Designing a nanobody against a Pseudobdellovibrionaceae thioredoxin

The starting design is a 124-residue nanobody (VHH) that finds no convincing seat on its target, a thioredoxin from Pseudobdellovibrionaceae. All the structures and binding effects described here are predicted by computation, and none has been measured.

The target, which may be one domain of the protein: MEILTIETFKEKVFDFTEHKEWVFKGQKPAIIDFYADWCGPCHQLNPILQDTEEIFKDRVNFYKVNTEESPELSALFEVQSIPALLFIPLGEEPAMSAGVIPRDKLEQAIKEIFKLI

The starting nanobody: QVKLEESGGGLVQAGGSLRLSCAASERLNVFYTWAWFRQAPGAEREFVAVIGGLLGGTYYADSVKGRFTISRDNAKVTVYLQMNNLKREDTAVYFCAVRRGIRVRTDESEYQYWGQGTQVTVSS

Computed backbone of the complex, before any changes:
């Protein structure tokens, strides 16, 4: 699961220096996990994300953002607590989910938000 | 559960100015978009202005460009519509609306939360 920097976020997700409106650069729906190394609940979420990635990796890109290394990205989305998941569909609105989410709820959310079978 | 309350409407002479306010019952983060719509007597409700949640991008109906300015306070509980150089055609009930979503939208069907409206009357 790729950890985004400011530079790779701008390249793969959204270049907030070129645009003042949301313009998603990706070709597939994406999920971004906002985390920190000190965050116990983030470590609980990580195996759930890894299992889910194995199911959806051909249809969904999975990314992480370290909130301590890239605080500008946390500020952009007003991430107030971690873990937080940003769901980025194609052609529709991104959505944010906070806290640890069970695997079955995460799979359901991916299917519903990204309109997948 | 978001409740919206408009204020600042009234009677004004053509060429004058008004500032409308819309207060939300709670702070709305960047995943909400705010808009103003208006409805003249006997007409369909129409889009006026929108301010996006992320980075605050704005968009205006052609009929109000250059005369109206939408803005949002830093606390993200109030949105404003500054209306300058008012015309008789601007007479309407003005509605504040909020959409769950980051992108600007001009179709009223995209908006989930609505205020009760405030009357603006522009006289000759």
């Amino acid at each position: 699961m790729e950890i985004l920097t400011i530079e790779t976020f701008k390249e793969k997700v959204f270049d907030f220096t070129e645009h003042k409106e949301w313009v998603f650069k990706g070709q597939k729906p994406a999920i971004i996990d906002f985390y920190a190394d000190w965050c116990g609940p983030c470590h609980q979420l990580n195996p759930i994300l890894q299992d889910t990635e194995e199911i959806f990796k051909d249809r969904v890109n999975f990314y992480k953002v370290n909130t301590e290394e890239s605080p500008e990205l946390s500020a952009l989305f007003e991430v107030q607590s971690i873990p937080a998941l940003l769901f980025i569909p194609l052609g529709e609105e991104p959505a944010m989910s906070a806290g640890v989410i069970p695997r079955d709820k995460l799979e359901q959310a991916i299917k519903e938000i990204f309109k997948l079978i | 559960q978001v409740k919206l309350e408009e204020s600042g409407g009234g009677l004004v002479q053509a060429g004058g100015s008004l500032r409308l306010s819309c207060a939300a019952s709670e702070r709305l983060n960047v995943f909400y978009t705010w808009a103003w719509f208006r409805q003249a007597p006997g007409a369909e409700r129409e889009f006026v202005a929108v301010i996006g949640g992320l980075l605050g991008g704005t968009y205006y109906a052609d009929s109000v460009k250059g005369r109206f300015t939408i803005s949002r306070d830093n606390a993200k509980v109030t949105v404003y519509l500054q209306m300058n150089n008012l015309k008789r055609e601007d007479t309407a009930v003005y509605f504040c609306a909020v959409r769950r979503g980051i992108r600007v939208r001009t179709d009223e069907s995209e908006y989930q939360y609505w205020g009760q409206g405030t009357q603006v009357t522009v006289s000759s």

Numbering runs sequentially along each chain, with no antibody scheme. Each design is built on and compared with the baseline, the best design up to that point.

The first design, G57A in CDR2, comes out far ahead in the prediction. The nanobody now takes a definite position, with A57 resting against target K20. Alanine adds a methyl group and restricts a backbone that glycine leaves flexible, so a steadier loop may matter as much as this small contact. G57A becomes the baseline.

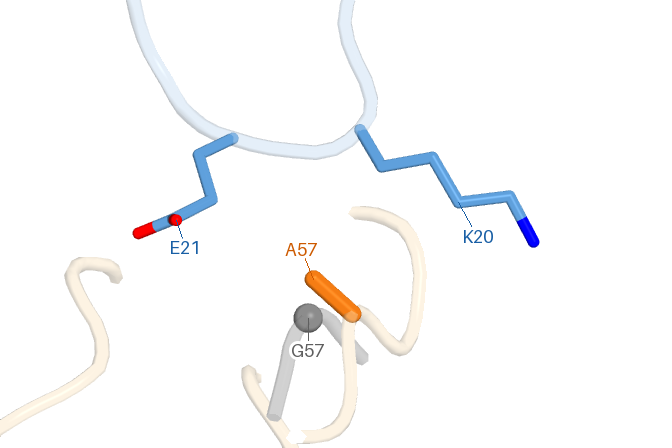
G57A beside target K20 and E21, with the old side chain in gray, the new one in orange and target residues in blue. These views use one predicted model apiece and draw its polar contacts as dashes; the description keeps to bonds found in a majority of the models.

L54I+R103N, in CDR2 and CDR3, is computed to be favorable. I54 keeps the leucine's contacts with target F14, L76 and F77 and adds W22. R103 lay against target E93; N103 keeps the backbone hydrogen bond to that residue but leans on target W22 and hydrogen-bonds to its main chain. Binder R105 also gains a salt bridge to E93. The credit cannot be divided, and both replacements are carried forward.

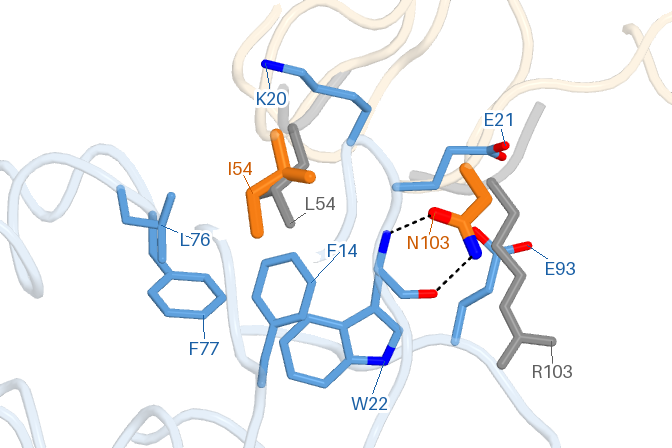
L54I+R103N among target F14, K20, E21, W22, L76, F77 and E93.

With V104S in CDR3, the design comes out ahead in the prediction. Valine only grazed target E21, whereas serine hydrogen-bonds to it through both backbone and side chain. A small hydroxyl plausibly suits this acidic neighbor better than a branched hydrocarbon does. S104 joins the baseline.

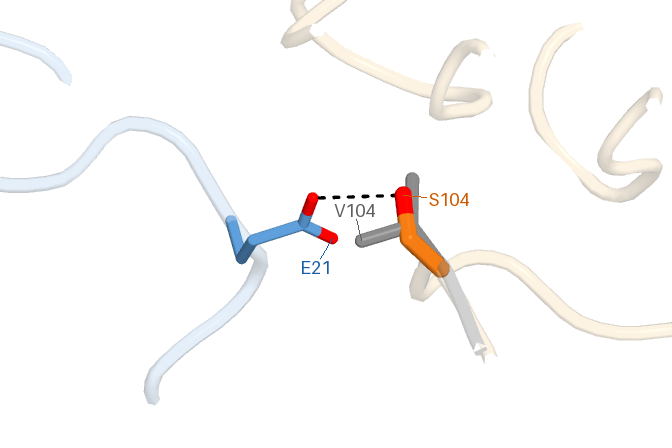
V104S next to target E21.

N103D is computed to be strongly unfavorable. The asparagine's packing and hydrogen bond with target W22 disappear, and the aspartate sits close to target E93. Although nearly the same shape, aspartate lacks the amide's hydrogen-bond donor and brings negative charge toward a glutamate, and both differences probably count. N103 stays.

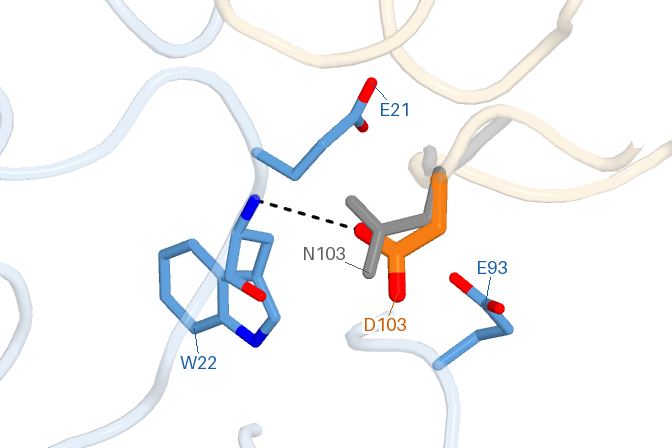
N103D with target E21, W22 and E93.

R99K, also in CDR3, comes out far behind in the prediction and is dropped. Arginine forms a salt bridge with target E93, while lysine makes no lasting contact with the target. Positive charge alone seems insufficient here; the bridge likely depends on arginine's longer reach and broad guanidinium group.

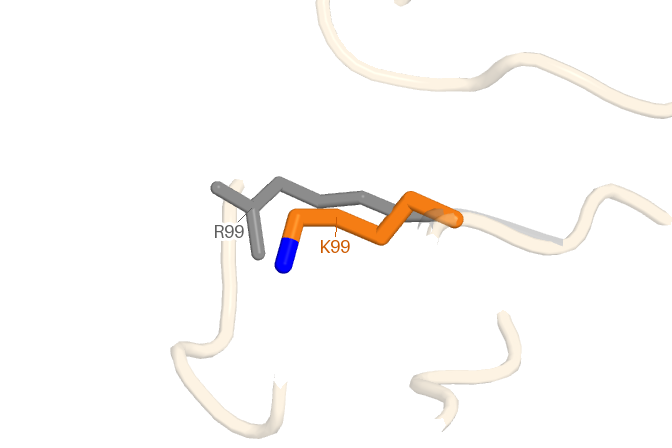
R99K, with the old binder laid onto the new pose and no target residue near enough to draw.

The pair I54L+S104R is computed to be unfavorable. In the current baseline I54 touches target L76 and F77, and leucine adds F14. R104 keeps the backbone hydrogen bond to target E21 and trades serine's side-chain bond for packing and a salt bridge. Binder N103 also meets E21, but binder Y59 loses its hydrogen bond and packing there. Arginine may be displacing the tyrosine, though neither replacement is isolated. Neither is kept.

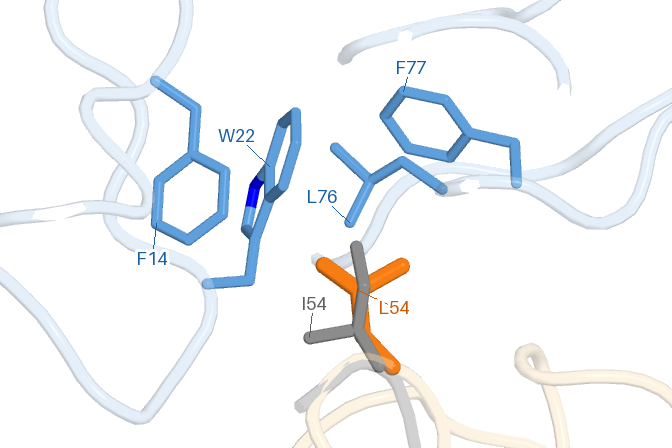
I54L against target F14, W22, L76 and F77.

V30I+N103T falls far behind the baseline in the prediction. In CDR1, I30 does what valine did, lying against target F77 and E78 with a backbone hydrogen bond to E78. T103 still touches target W22 but gives up the bond to its main chain, packing and hydrogen-bonding with target E93 instead. Binder L55 also loses target F16. The contacts cast more suspicion on the threonine, without clearing the isoleucine.

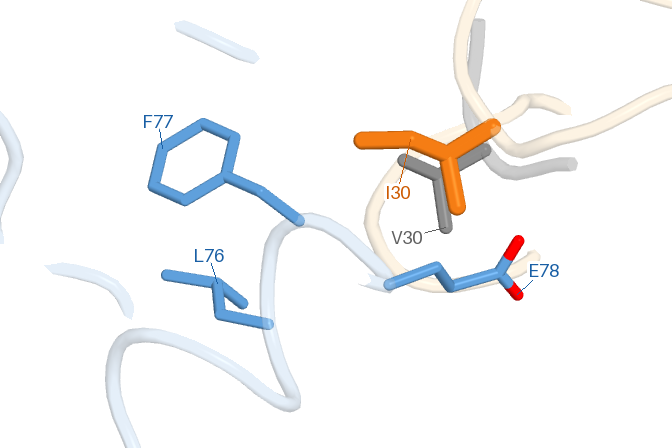
V30I beside target L76, F77 and E78.

R27K+L55F, spanning CDR1 and CDR2, is computed to be very unfavorable. The salt bridge from R27 to target E78 gives way to a lysine that merely brushes target Q80. L55 lay against target F14, F16 and K20; phenylalanine keeps only F16 and adds L76. Binder I54 loses target F77, while binder N103 picks up target E21. The ring may unsettle CDR2, but this design cannot separate the two replacements, and both are discarded.

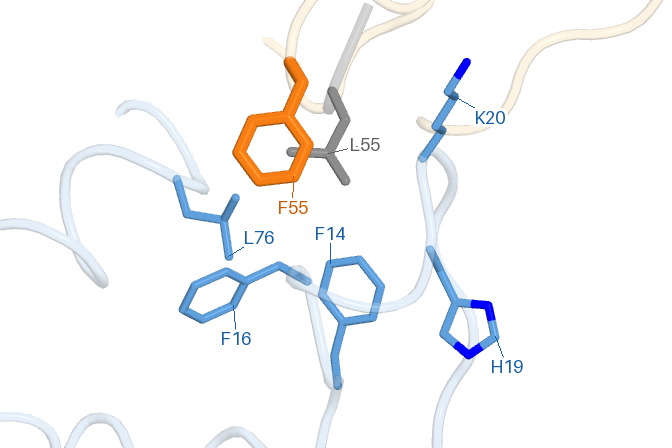
L55F among target F14, F16, H19, K20 and L76.

R27L comes out about level in the prediction. The salt bridge to target E78 is gone, and leucine finds no stable contact in its place. That bridge therefore appears dispensable, a reminder that an attractive-looking charge pair can contribute little. With nothing gained, the baseline retains R27.

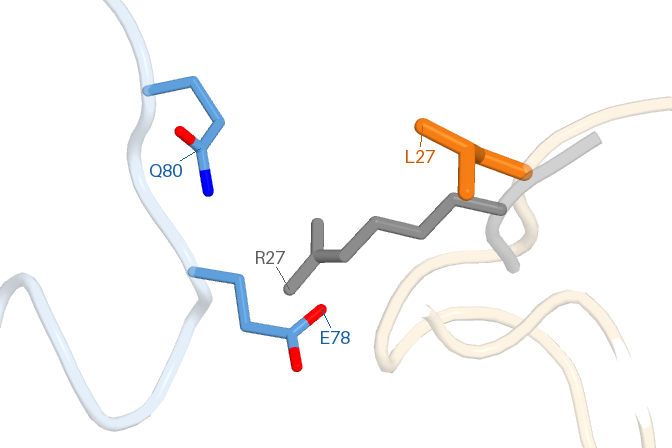
R27L near target E78 and Q80.

N103L is computed to be unfavorable. Leucine lies against target W22 and E93 and makes a backbone hydrogen bond to E93, but its side chain cannot reproduce asparagine's bond to the W22 main chain. Binder Y59 also loses its hydrogen bond to target E21, and binder R105 its salt bridge to E93. Packing apparently does not make up for this polar network.

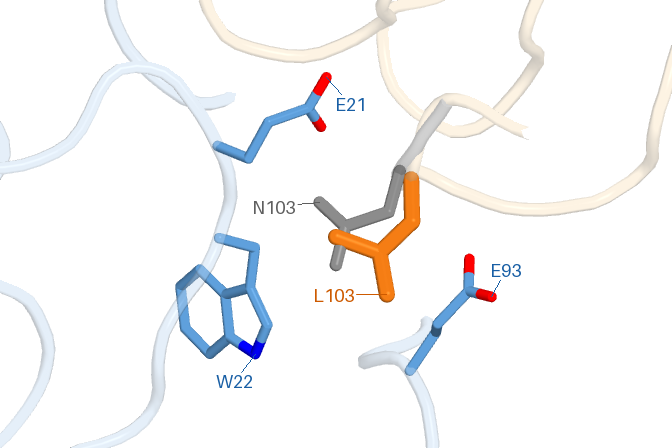
N103L with target E21, W22 and E93.

For R27T+S104Y, the computed result is strongly unfavorable. The baseline has R27 paired with target E78 and S104 hydrogen-bonded to target E21, but this design cannot be placed reliably, so there are no new contacts to read. Since position 27 tolerated leucine, the bulky tyrosine is the likelier cause, although threonine could have its own cost.

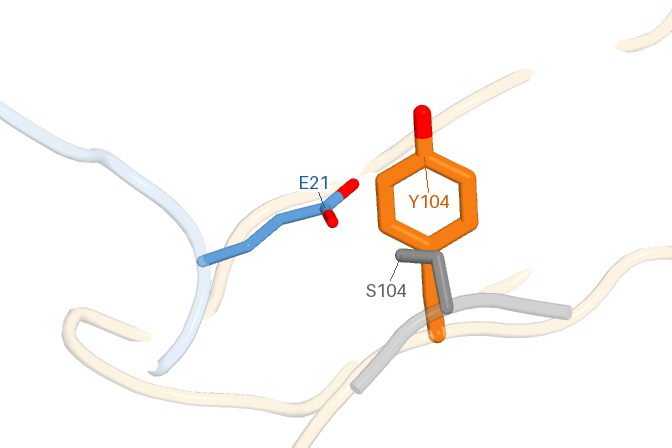
S104Y and target E21.

L55F on its own comes out behind in the prediction. Here the ring keeps leucine's contacts with target F14, F16 and K20 and adds L76. Binder N103 gains target E21, but binder A57 comes off K20, so the extra bulk may disturb a neighbor's fit. The setback is smaller than with R27K+L55F, suggesting that the lysine contributed there.

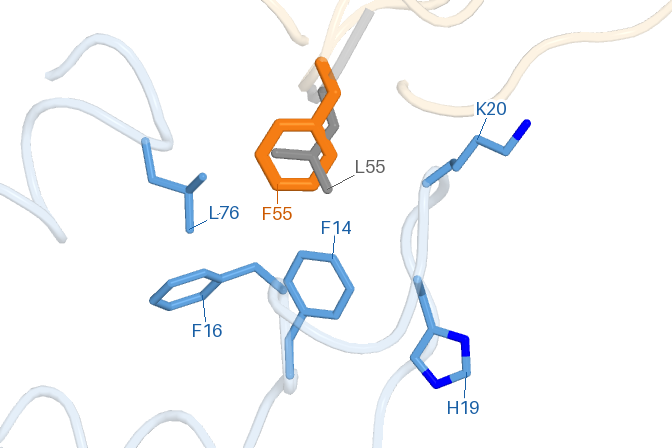
L55F as a single replacement, with target F14, F16, H19, K20 and L76.

G52Y+R99K lands far behind in the prediction. In the baseline, G52 of CDR2 scarcely reaches target E21 and R99 bridges to target E93; with both replaced, the nanobody has no settled position. R99K was already very costly alone, so this says little about tyrosine at position 52.

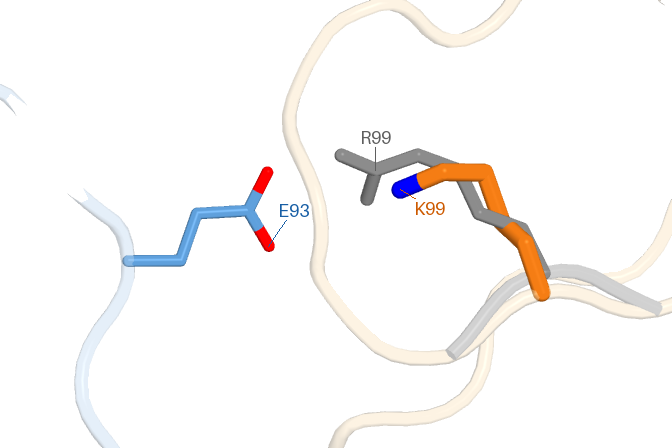
R99K and target E93, with the variant laid onto the earlier design's pose.

R27L+Y59W is computed to be highly unfavorable. L27 again gives up the bridge to target E78 and finds no steady partner. In CDR2, Y59 both rested on target E21 and hydrogen-bonded to it, whereas tryptophan only skims target K20. Because R27L alone made little difference, Y59W probably accounts for the loss, perhaps because the larger ring lacks tyrosine's hydroxyl and fits poorly beside the glutamate.

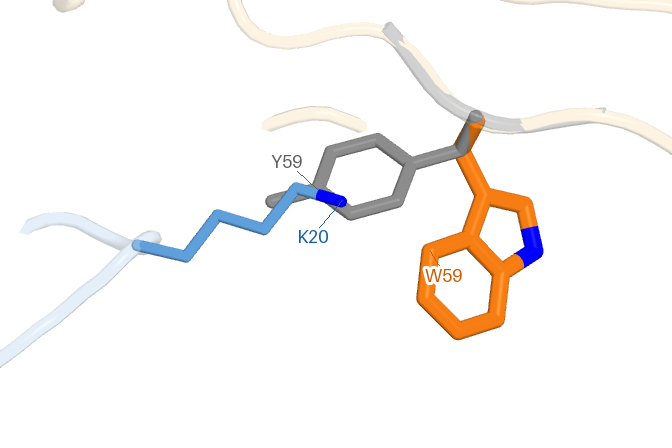
Y59W near target K20, with the old binder laid onto the new pose.

N103Q comes out far behind in the prediction. Asparagine's packing and hydrogen bond at target W22 give way to a complex with no dependable arrangement, so new contacts offer no explanation. Glutamine carries the same amide one methylene farther out, which suggests that length matters here as well as chemistry.

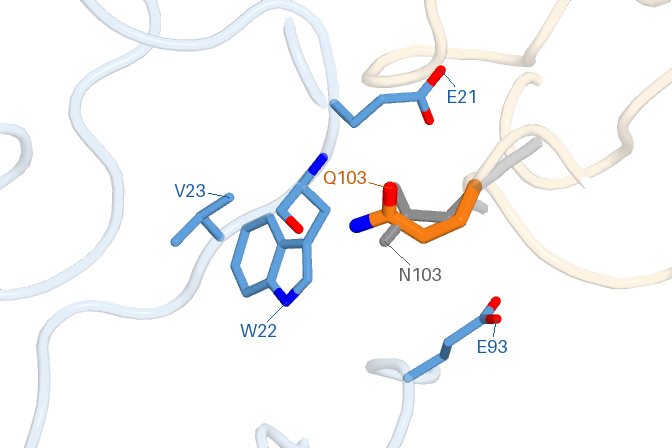
N103Q with target E21, W22, V23 and E93, the variant laid onto the earlier design's pose.

Together, F31M+R99I are computed to be strongly unfavorable. F31 in CDR1 normally covers target L86, P94, A95 and M96, and R99 pairs with target E93. With both replaced, no trustworthy docking emerges. Losing either the flat aromatic ring or the charge could be responsible.

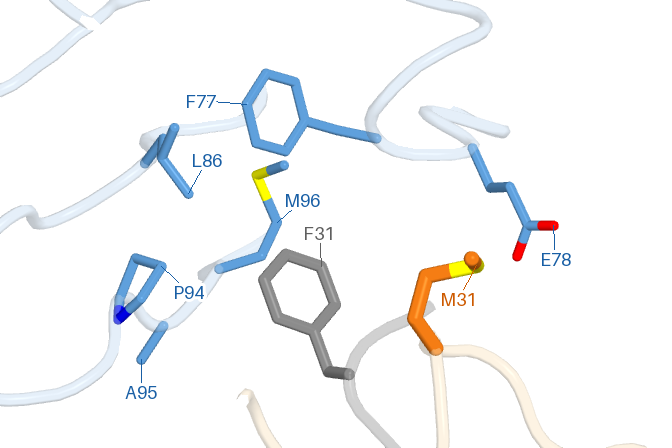
F31M with target F77, E78, L86, P94, A95 and M96, the variant laid onto the earlier design's pose.

With L55W, the design is far behind in the prediction. Tryptophan keeps leucine's contacts with target F16 and K20 but exchanges F14 for L76, and binder N103 again picks up target E21. Taken with the phenylalanine result, this suggests that the site accommodates leucine better than an aromatic ring, with the penalty growing with ring size.

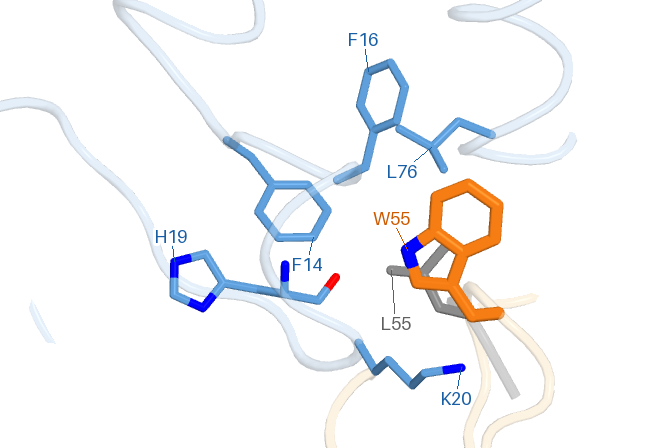
L55W among target F14, F16, H19, K20 and L76.

The best design overall is G57A+L54I+R103N+V104S, which comes out far ahead of the start in the prediction, with an interface modelled at moderate confidence. Its sequence is: QVKLEESGGGLVQAGGSLRLSCAASERLNVFYTWAWFRQAPGAEREFVAVIGGILGATYYADSVKGRFTISRDNAKVTVYLQMNNLKREDTAVYFCAVRRGINSRTDESEYQYWGQGTQVTVSS

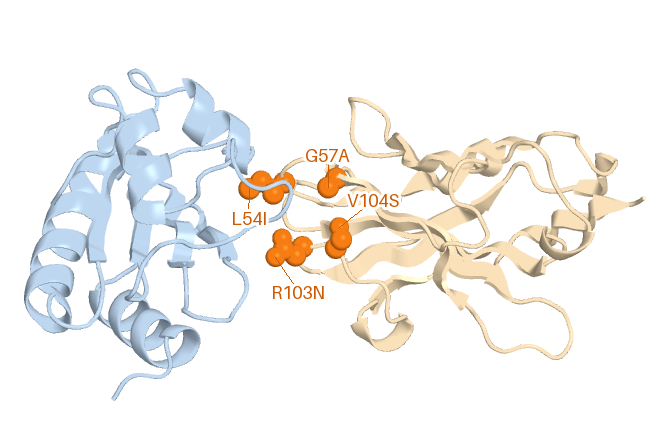
The whole final complex, with the target in pale blue, the binder in pale orange and side chains that differ from the start as orange spheres.

On this target, the predictions favor well-fitted hydrophobic side chains in CDR1 and CDR2. Binder F31 covers target L86 and P94 through M96, V30 lies on target F77 and E78, and I54 meets target L76 and F77, though none of these is tested alone. Leucine is preferred at binder position 55, against target F14, F16 and K20, and alanine is much preferred to glycine at 57, beside K20.

Around target E21, W22 and E93, the predictions favor precisely placed polar groups. Binder Y59 and S104 hydrogen-bond to E21, N103 reaches the W22 backbone with its short amide, and R99 and R105 pair with E93. Binder I102 adds packing on target W22 and P94 and a backbone bond to E93. Target E78 pairs with binder R27 and framework K76, although R27 can give way to leucine at little predicted cost.

The changes to avoid in the binder, by the same predictions, are aromatic rings at 55, lysine at 99, and acidic, longer or hydrophobic substitutes for asparagine at 103. Tryptophan at 59 and bulky residues at 104 also look unfavorable, though that evidence comes from paired replacements.